# Reshaping an antibody interface against a DUF2584 family protein

The target was a DUF2584 family protein from Cyanophyceae: MGMPCEVNSILKLKRSQGFPDHLKVGVKHQTSKEGYRIIPIDVPIALVDEDWVAHADIVIRKLTWENNKTTMEFEIKRIYSHPLSVK

The starting antibody Fv, numbered sequentially along each chain, was: VH: QVQLVQSGAEVKKPGASVKVSCKAFGYTYRNYVIHWVRQAPGQGLEWVGWILLGTGITRYAQKFQGRVTMTRDTSISTAYMELSRLRSDDTAVYYCARVELSYRSFKESWGQGTMVTVSS VL: DIQMTQSPSSVSASVGDRVTIACQASQYISNQVNWYQQRPGKAPQLLIYAASNLQSGVPSRFSGSGSGTDFTLTINSLQPEDFATYYCQQDYELPVTFGGGTKLEIK

Predicted complex (target, then binder):
Amino acid sequence: MGMPCEVNSILKLKRSQGFPDHLKVGVKHQTSKEGYRIIPIDVPIALVDEDWVAHADIVIRKLTWENNKTTMEFEIKRIYSHPLSVK
Amino acid sequence: QVQLVQSGAEVKKPGASVKVSCKAFGYTYRNYVIHWVRQAPGQGLEWVGWILLGTGITRYAQKFQGRVTMTRDTSISTAYMELSRLRSDDTAVYYCARVELSYRSFKESWGQGTMVTVSS
Amino acid sequence: DIQMTQSPSSVSASVGDRVTIACQASQYISNQVNWYQQRPGKAPQLLIYAASNLQSGVPSRFSGSGSGTDFTLTINSLQPEDFATYYCQQDYELPVTFGGGTKLEIK
């Protein structure tokens, strides 16, 4: 049994953290968050805005831990036609 | 009960722009999206785009990208859709619809529609 | 884009009849289909959301079913006020798309 971890099924970004102005399937984006985070790679998770509204399924393609930051490259997979509050 | 009241009918020439308003009366929550849907005479429904009232984030159907702008003024509970470079096949009734983002209640209210006629 | 193919395009029926309207999505959309009623000269009104859930105030003679790509709207014991045009609509992925509509006419 591996170490306990909380699976993040969402990536929440403020606009200042690089929430994309335009979503397009297949487009890759890069963002960083403070601290080292465990986030699933190559599985769909939800992209969430600062108001806790989910917009898209994304897939993390690359996760880098350096200088107490987690840098994530993610790809847009499916853009929801009905955005949904997750709160 | 929320009532959505849209601005009046418009007659425009090709190449012009139109801005349709959609004012909410009654409760207004940040946790809503305003859709714009149009219907050409005798035809079905076509989605134009939506705007989130909380953040102002917009999404547009690809065929309208570059010609449509959706905005809102939360201080007067009003959403706007502006369509530019009008052509005759933009003739339609334009509806606004307010949809709740919560899974607990899928409340949806429609405006009465705004006829936009584009003719030379 | 997800195409929503609605059938039939029109149907004639009598008060008291049972009517079914089909809607097929061009790809998997889970249960994310909504059904709308539109009376002439009026805005559409939501009847069914998430394939099978009745919107508040909608009579129980309306029901929806389906999952994946194939969906149906059923109206049991038609009433005079049910003669209208019906649209399915997917909300699974952008852009939002509607079926072509089914006009329900009195026989």

All structures and binding outcomes described here were computed, not measured.

## Heavy CDR2, heavy CDR3 and light CDR3

The first step changed heavy isoleucine 57 to arginine, heavy serine 102 to threonine, light leucine 94 to alanine and light valine 96 to threonine. Heavy Ile57 had rested against target Asp49 and His55, and heavy Ser102 had grazed target Leu84. Light Leu94 had covered target Ile79 through Ser81, with light Val96 also meeting that serine.

Relative to the starting design, predicted binding improved, and this variant became the parent, the design on which further mutations were made. In a shifted pose, heavy Arg57 met target Phe19, despite the like charge of target Arg15 nearby. Light Ala94 kept its backbone hydrogen bond with target Ile79, and its smaller side chain may have let the loop settle.

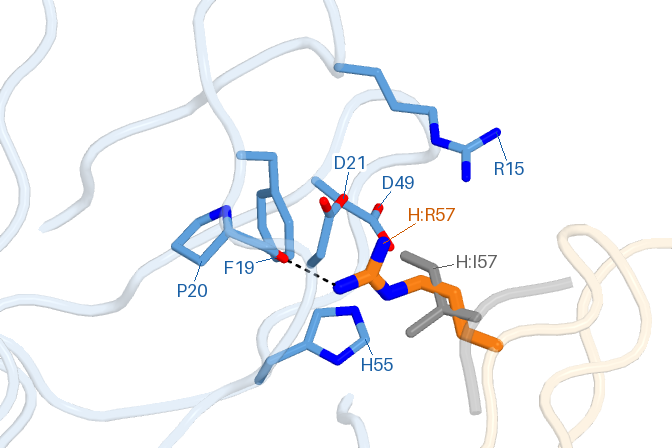
Heavy isoleucine 57 to arginine, old side chain gray and new orange, with target residues including Arg15, Phe19 and Asp49 in blue. In every panel, a dashed line is a polar contact in that particular model; only those that persist from model to model count as bonds in the text.

The next step changed heavy arginine 57 to glutamate, heavy leucine 101 to tyrosine and light glutamate 93 to aspartate. These had touched target Phe19, Leu84 and Arg78, respectively. Grafting the mutations onto the parent greatly loosened its predicted grip. No reliable pose emerged, so blaming the charge reversal or the bulky tyrosine would be conjecture.

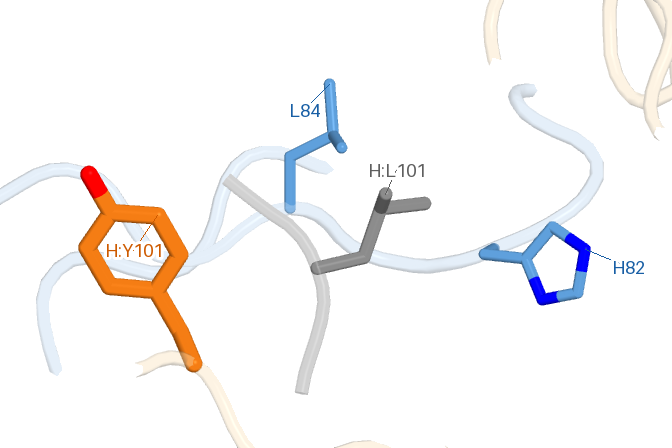
Heavy leucine 101 to tyrosine, overlaid on the parent's pose beside target His82 and Leu84.

Heavy arginine 57 to isoleucine and light alanine 94 to leucine then restored starting residues, alongside light glutamate 93 to histidine. The outgoing residues had met target Phe19, Ile79 and Arg78, respectively. The computed outcome was a strongly destabilized complex, with a placement too uncertain to reveal why.

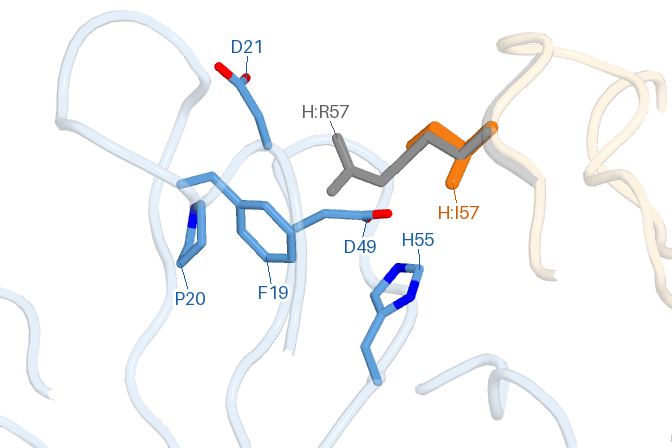
Heavy arginine 57 to isoleucine, overlaid on the parent's pose near target Phe19, Asp49 and His55.

## Around target Asp51, Ser81 and His82

Another step changed heavy glycine 54 to lysine, heavy threonine 55 to serine and light aspartate 91 to alanine. The glycine had lacked a steady partner, the threonine had brushed target Asp51, and the aspartate's backbone had hydrogen-bonded to target Ser81.

Against the parent, this variant won on predicted binding by a wide margin and replaced it. The pose shifted, and heavy Lys54 formed a salt bridge with target Asp51, while light Ala91 kept the backbone bond. Complementing the target's acidic loop plausibly helped, as might removing a charge that was costly to bury near target Ser81.

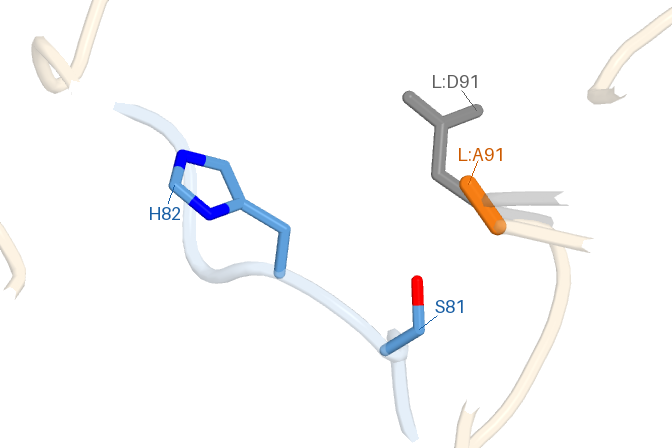
Light aspartate 91 to alanine, beside target Ser81 and His82.

Next came heavy serine 55 to lysine, heavy glutamate 100 to serine and light alanine 94 to tyrosine. Heavy Ser55 had skimmed target Glu50 and Asp51, while the other two had made backbone hydrogen bonds to target His82 and Ile79. Predicted affinity went sharply down. No dependable pose was found, although the tyrosine ring may have crowded the backbone pairing with target Ile79.

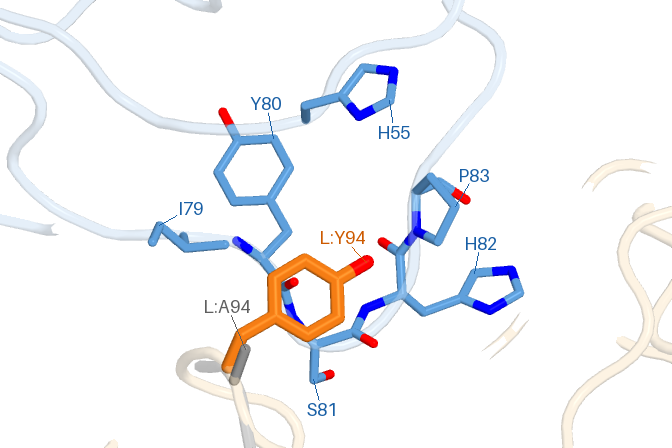
Light alanine 94 to tyrosine, overlaid on the parent's pose along target Ile79 to Pro83.

The following step paired heavy leucine 101 to valine with heavy glutamate 108 to alanine. In this parent, the leucine had leaned on target Pro83 and paired backbones with target Ser85, while the glutamate had made no lasting contact.

Relative to the parent, modelled binding improved, and both mutations were carried forward. Heavy Val101 kept the backbone bond and met target Leu84. Heavy Phe106 and light Thr96 closed on target His82, which lost its hydrogen bond with heavy His35. Valine favors an extended backbone and may have suited the pairing, though losing the glutamate's charge could also have mattered.

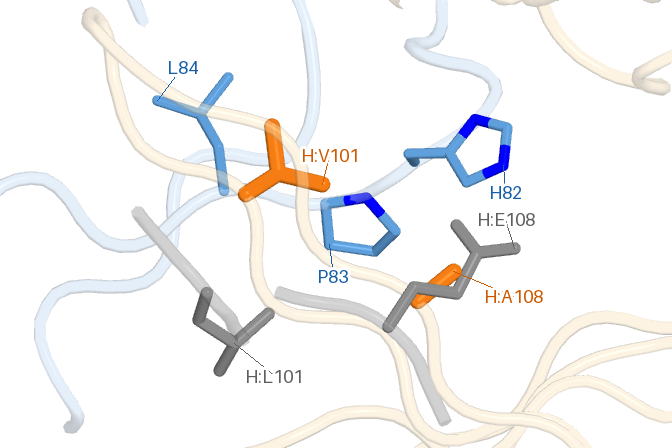
Heavy leucine 101 to valine and glutamate 108 to alanine, with the old binder overlaid on the new pose and target His82, Pro83 and Leu84 drawn.

## The heavy arginines and target Arg78 to Ser81

One step combined heavy serine 55 to threonine, heavy arginine 57 to glutamine, heavy arginine 59 to tyrosine and light alanine 91 to phenylalanine. By then, heavy Arg57 had formed salt bridges with target Asp49 and Glu50, and heavy Arg59 had engaged target Ile79 and the backbone of target Leu23. The serine had bordered the acidic loop, and the alanine had bonded to target Ser81.

Introducing these mutations greatly weakened the parent's modelled hold. Heavy Gln57 and Tyr59 made only glancing contacts, suggesting that neutral side chains could not replace the arginines' reach and charge.

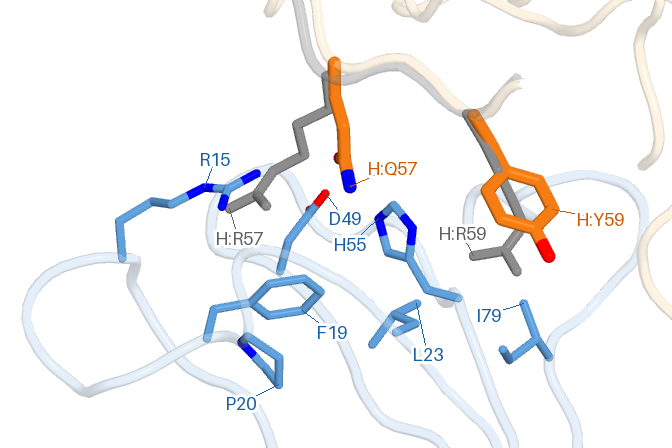
Heavy arginine 57 to glutamine and arginine 59 to tyrosine, near target Leu23, Asp49, His55 and Ile79.

Heavy serine 55 to threonine was then paired with light alanine 94 to leucine, replacing residues beside the target's acidic loop and Ile79. The predicted result was a far less stable complex. Light Leu94 kept its backbone bond and reached target Ser81, but heavy Arg59 lost target Ile79. The leucine may have nudged the neighboring heavy loop away, although the threonine could have shared the blame.

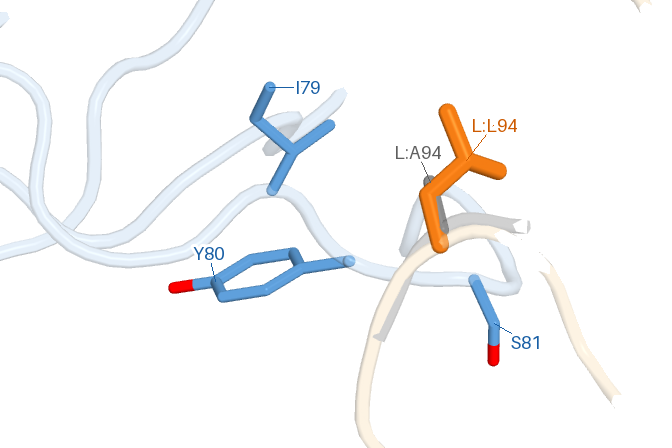
Light alanine 94 to leucine, beside target Ile79, Tyr80 and Ser81.

The next mutations were heavy tryptophan 50 to threonine, heavy arginine 59 to phenylalanine, heavy valine 101 to glutamine and light tyrosine 92 to leucine. The old residues had lain against target Pro83, Ile79, Leu84 and Arg78, respectively. Against the parent, the variant lost heavily on predicted binding. Its pose was unresolved, leaving the loss of broad aromatic surfaces as only a possible cause.

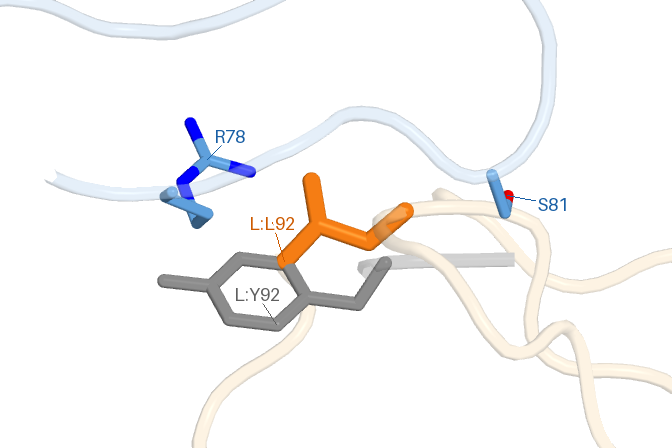
Light tyrosine 92 to leucine, beside target Arg78 and Ser81.

## Target His82 to Val86 and the acidic loop

Another step changed heavy phenylalanine 106 to tyrosine, light alanine 91 to aspartate and light alanine 94 to leucine. The phenylalanine had touched target His82, and the alanines' backbones had bonded to target Ser81 and Ile79.

Computed affinity fell steeply. The light backbone bonds survived, but heavy Tyr106 held no steady contact, heavy Arg59 lost its partners, and heavy Val101 no longer paired with target Ser85. Larger side chains on one side of the interface may have disturbed the fit elsewhere.

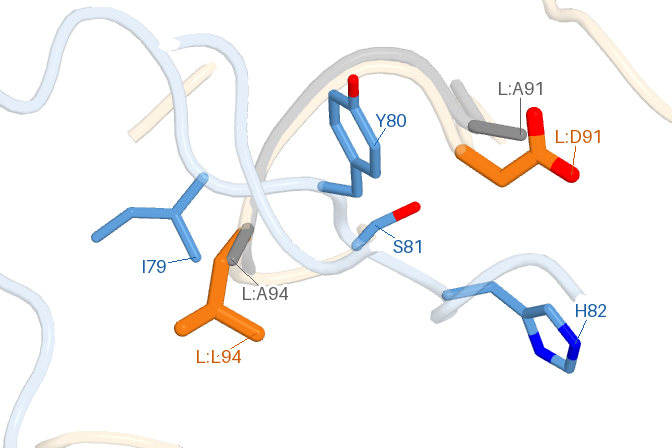
Light alanine 94 to leucine and alanine 91 to aspartate, along target Ile79 to His82.

A step within the heavy chain changed asparagine 31 to threonine, leucine 52 to proline, valine 99 to isoleucine and tyrosine 103 to glycine. On the target, the asparagine had hydrogen-bonded to the Asp51 backbone, the leucine had met Val53, the valine had grazed His82, and the tyrosine had covered Leu84 and Val86.

Relative to the parent, predicted binding deteriorated severely. Those contacts vanished, as did the backbone bond to target Ser85. Proline and glycine probably altered the loops' shapes as well as removing hydrophobic surface.

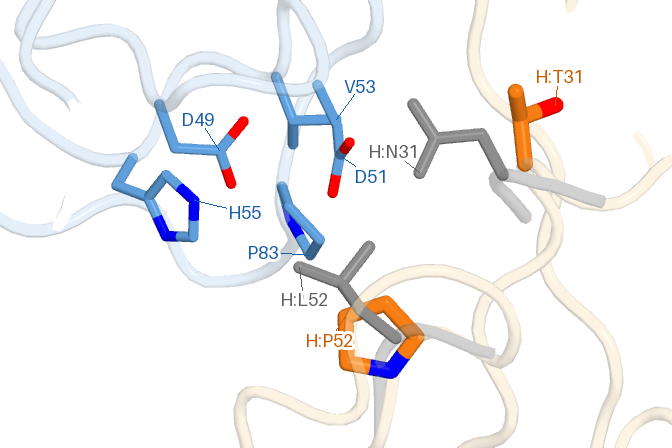
Heavy leucine 52 to proline and asparagine 31 to threonine, near target Asp51, Val53 and Pro83.

Then came heavy serine 55 to tryptophan, heavy threonine 102 to isoleucine, light alanine 91 to histidine and light tyrosine 92 to glutamine. The heavy residues had brushed the target's acidic loop and Leu84, and the light ones had bonded to target Ser81 and Arg78.

Placing these on the parent greatly loosened its expected grip. The light backbone bonds persisted, and heavy Trp55 settled against target Asp51 and Val53, but heavy Lys54 lost its salt bridge. The large ring may have displaced its charged neighbor.

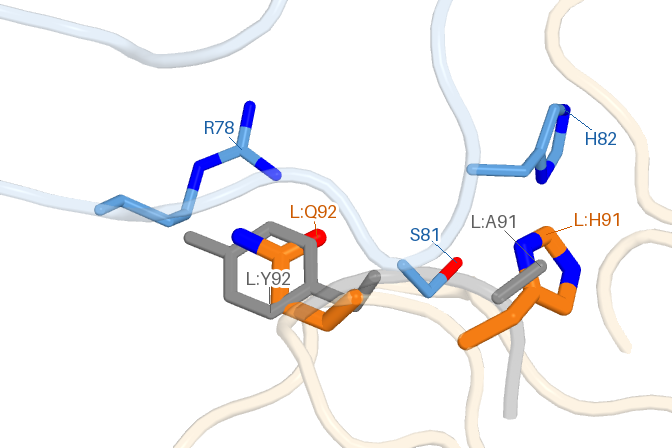
Light tyrosine 92 to glutamine and alanine 91 to histidine, beside target Arg78, Ser81 and His82.

## Light CDR3 and its heavy-chain neighbors

The next step changed heavy tyrosine 29 to threonine, heavy arginine 57 to glycine, heavy arginine 59 to alanine and light glutamate 93 to aspartate. The tyrosine had lacked a stable contact, the arginines' partners had included target Asp49, Glu50 and Leu23, and the glutamate had touched target Arg78.

The modelled outcome was a greatly destabilized complex. Light Asp93 gained a salt bridge with target Arg78, but this apparently could not offset losing the arginines' polar contacts.

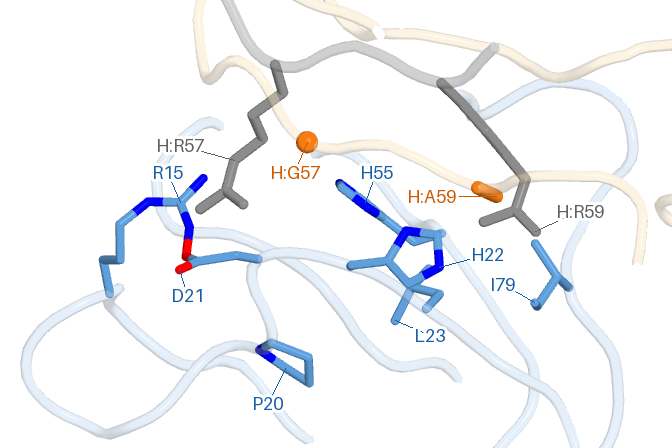
Heavy arginine 57 to glycine and arginine 59 to alanine, near target Arg15, Asp21, Leu23 and Ile79.

Light asparagine 53 to threonine accompanied light glutamate 93 to alanine. Only the glutamate had steadily touched the target, at Arg78. Against the parent, the variant roughly tied on predicted binding and was not kept. Light Ala93 still met target Arg78, suggesting that a negative charge there was dispensable.

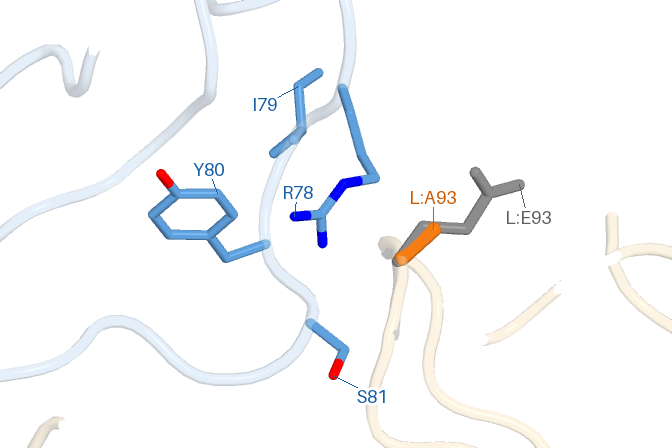
Light glutamate 93 to alanine, along target Arg78 to Ser81.

Heavy phenylalanine 106 to methionine and light threonine 96 to serine replaced residues that had both rested against target His82. Predicted affinity went down, and the parent was retained. Neither replacement held the histidine, and the backbone bonds to target Leu23 and Ser85 were lost. The rigid ring and the threonine's methyl group may have cradled the histidine better.

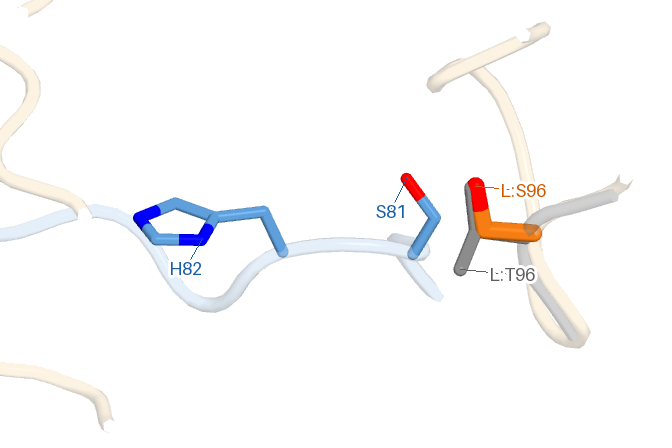
Light threonine 96 to serine, beside target Ser81 and His82.

## The interface as a whole

The best design carried heavy Lys54, Ser55, Arg57, Val101, Thr102 and Ala108, with light Ala91, Ala94 and Thr96. Its interface was modelled with confidence, and its predicted binding far exceeded that of the start.

Its sequence was: VH: QVQLVQSGAEVKKPGASVKVSCKAFGYTYRNYVIHWVRQAPGQGLEWVGWILLKSGRTRYAQKFQGRVTMTRDTSISTAYMELSRLRSDDTAVYYCARVEVTYRSFKASWGQGTMVTVSS VL: DIQMTQSPSSVSASVGDRVTIACQASQYISNQVNWYQQRPGKAPQLLIYAASNLQSGVPSRFSGSGSGTDFTLTINSLQPEDFATYYCQQAYEAPTTFGGGTKLEIK

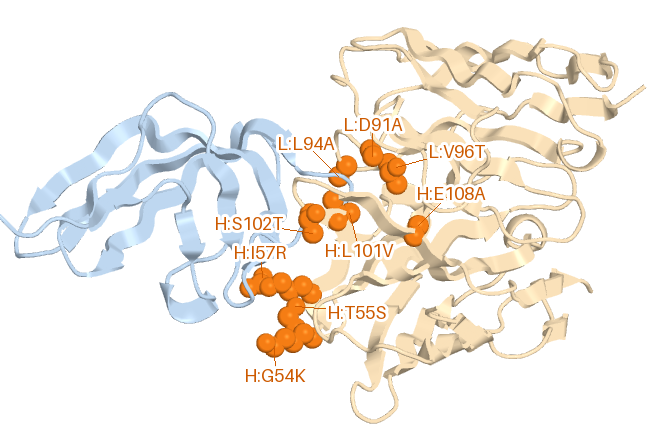
The final complex, with the target pale blue, the binder pale orange and the mutated side chains as orange spheres.

The predictions favored long, positive side chains at heavy 54 and 57, facing target Asp49 to Asp51, and arginine at heavy 59, reaching target Leu23. They favored hydrophobic or aromatic residues at heavy 50, 52, 101, 103 and 106, against target Val53 and His82 to Val86, with light Thr96 beside the histidine. Backbone bonds from light 91, 92 and 94 and heavy 101 held the target between Arg78 and Ser85, while light 93 tolerated alanine.

Designs fared worse in the predictions when they enlarged heavy 55, light 91 or light 94, or removed the interface arginines or aromatic rings. Because mutations always came in groups, each single-position preference remained an inference.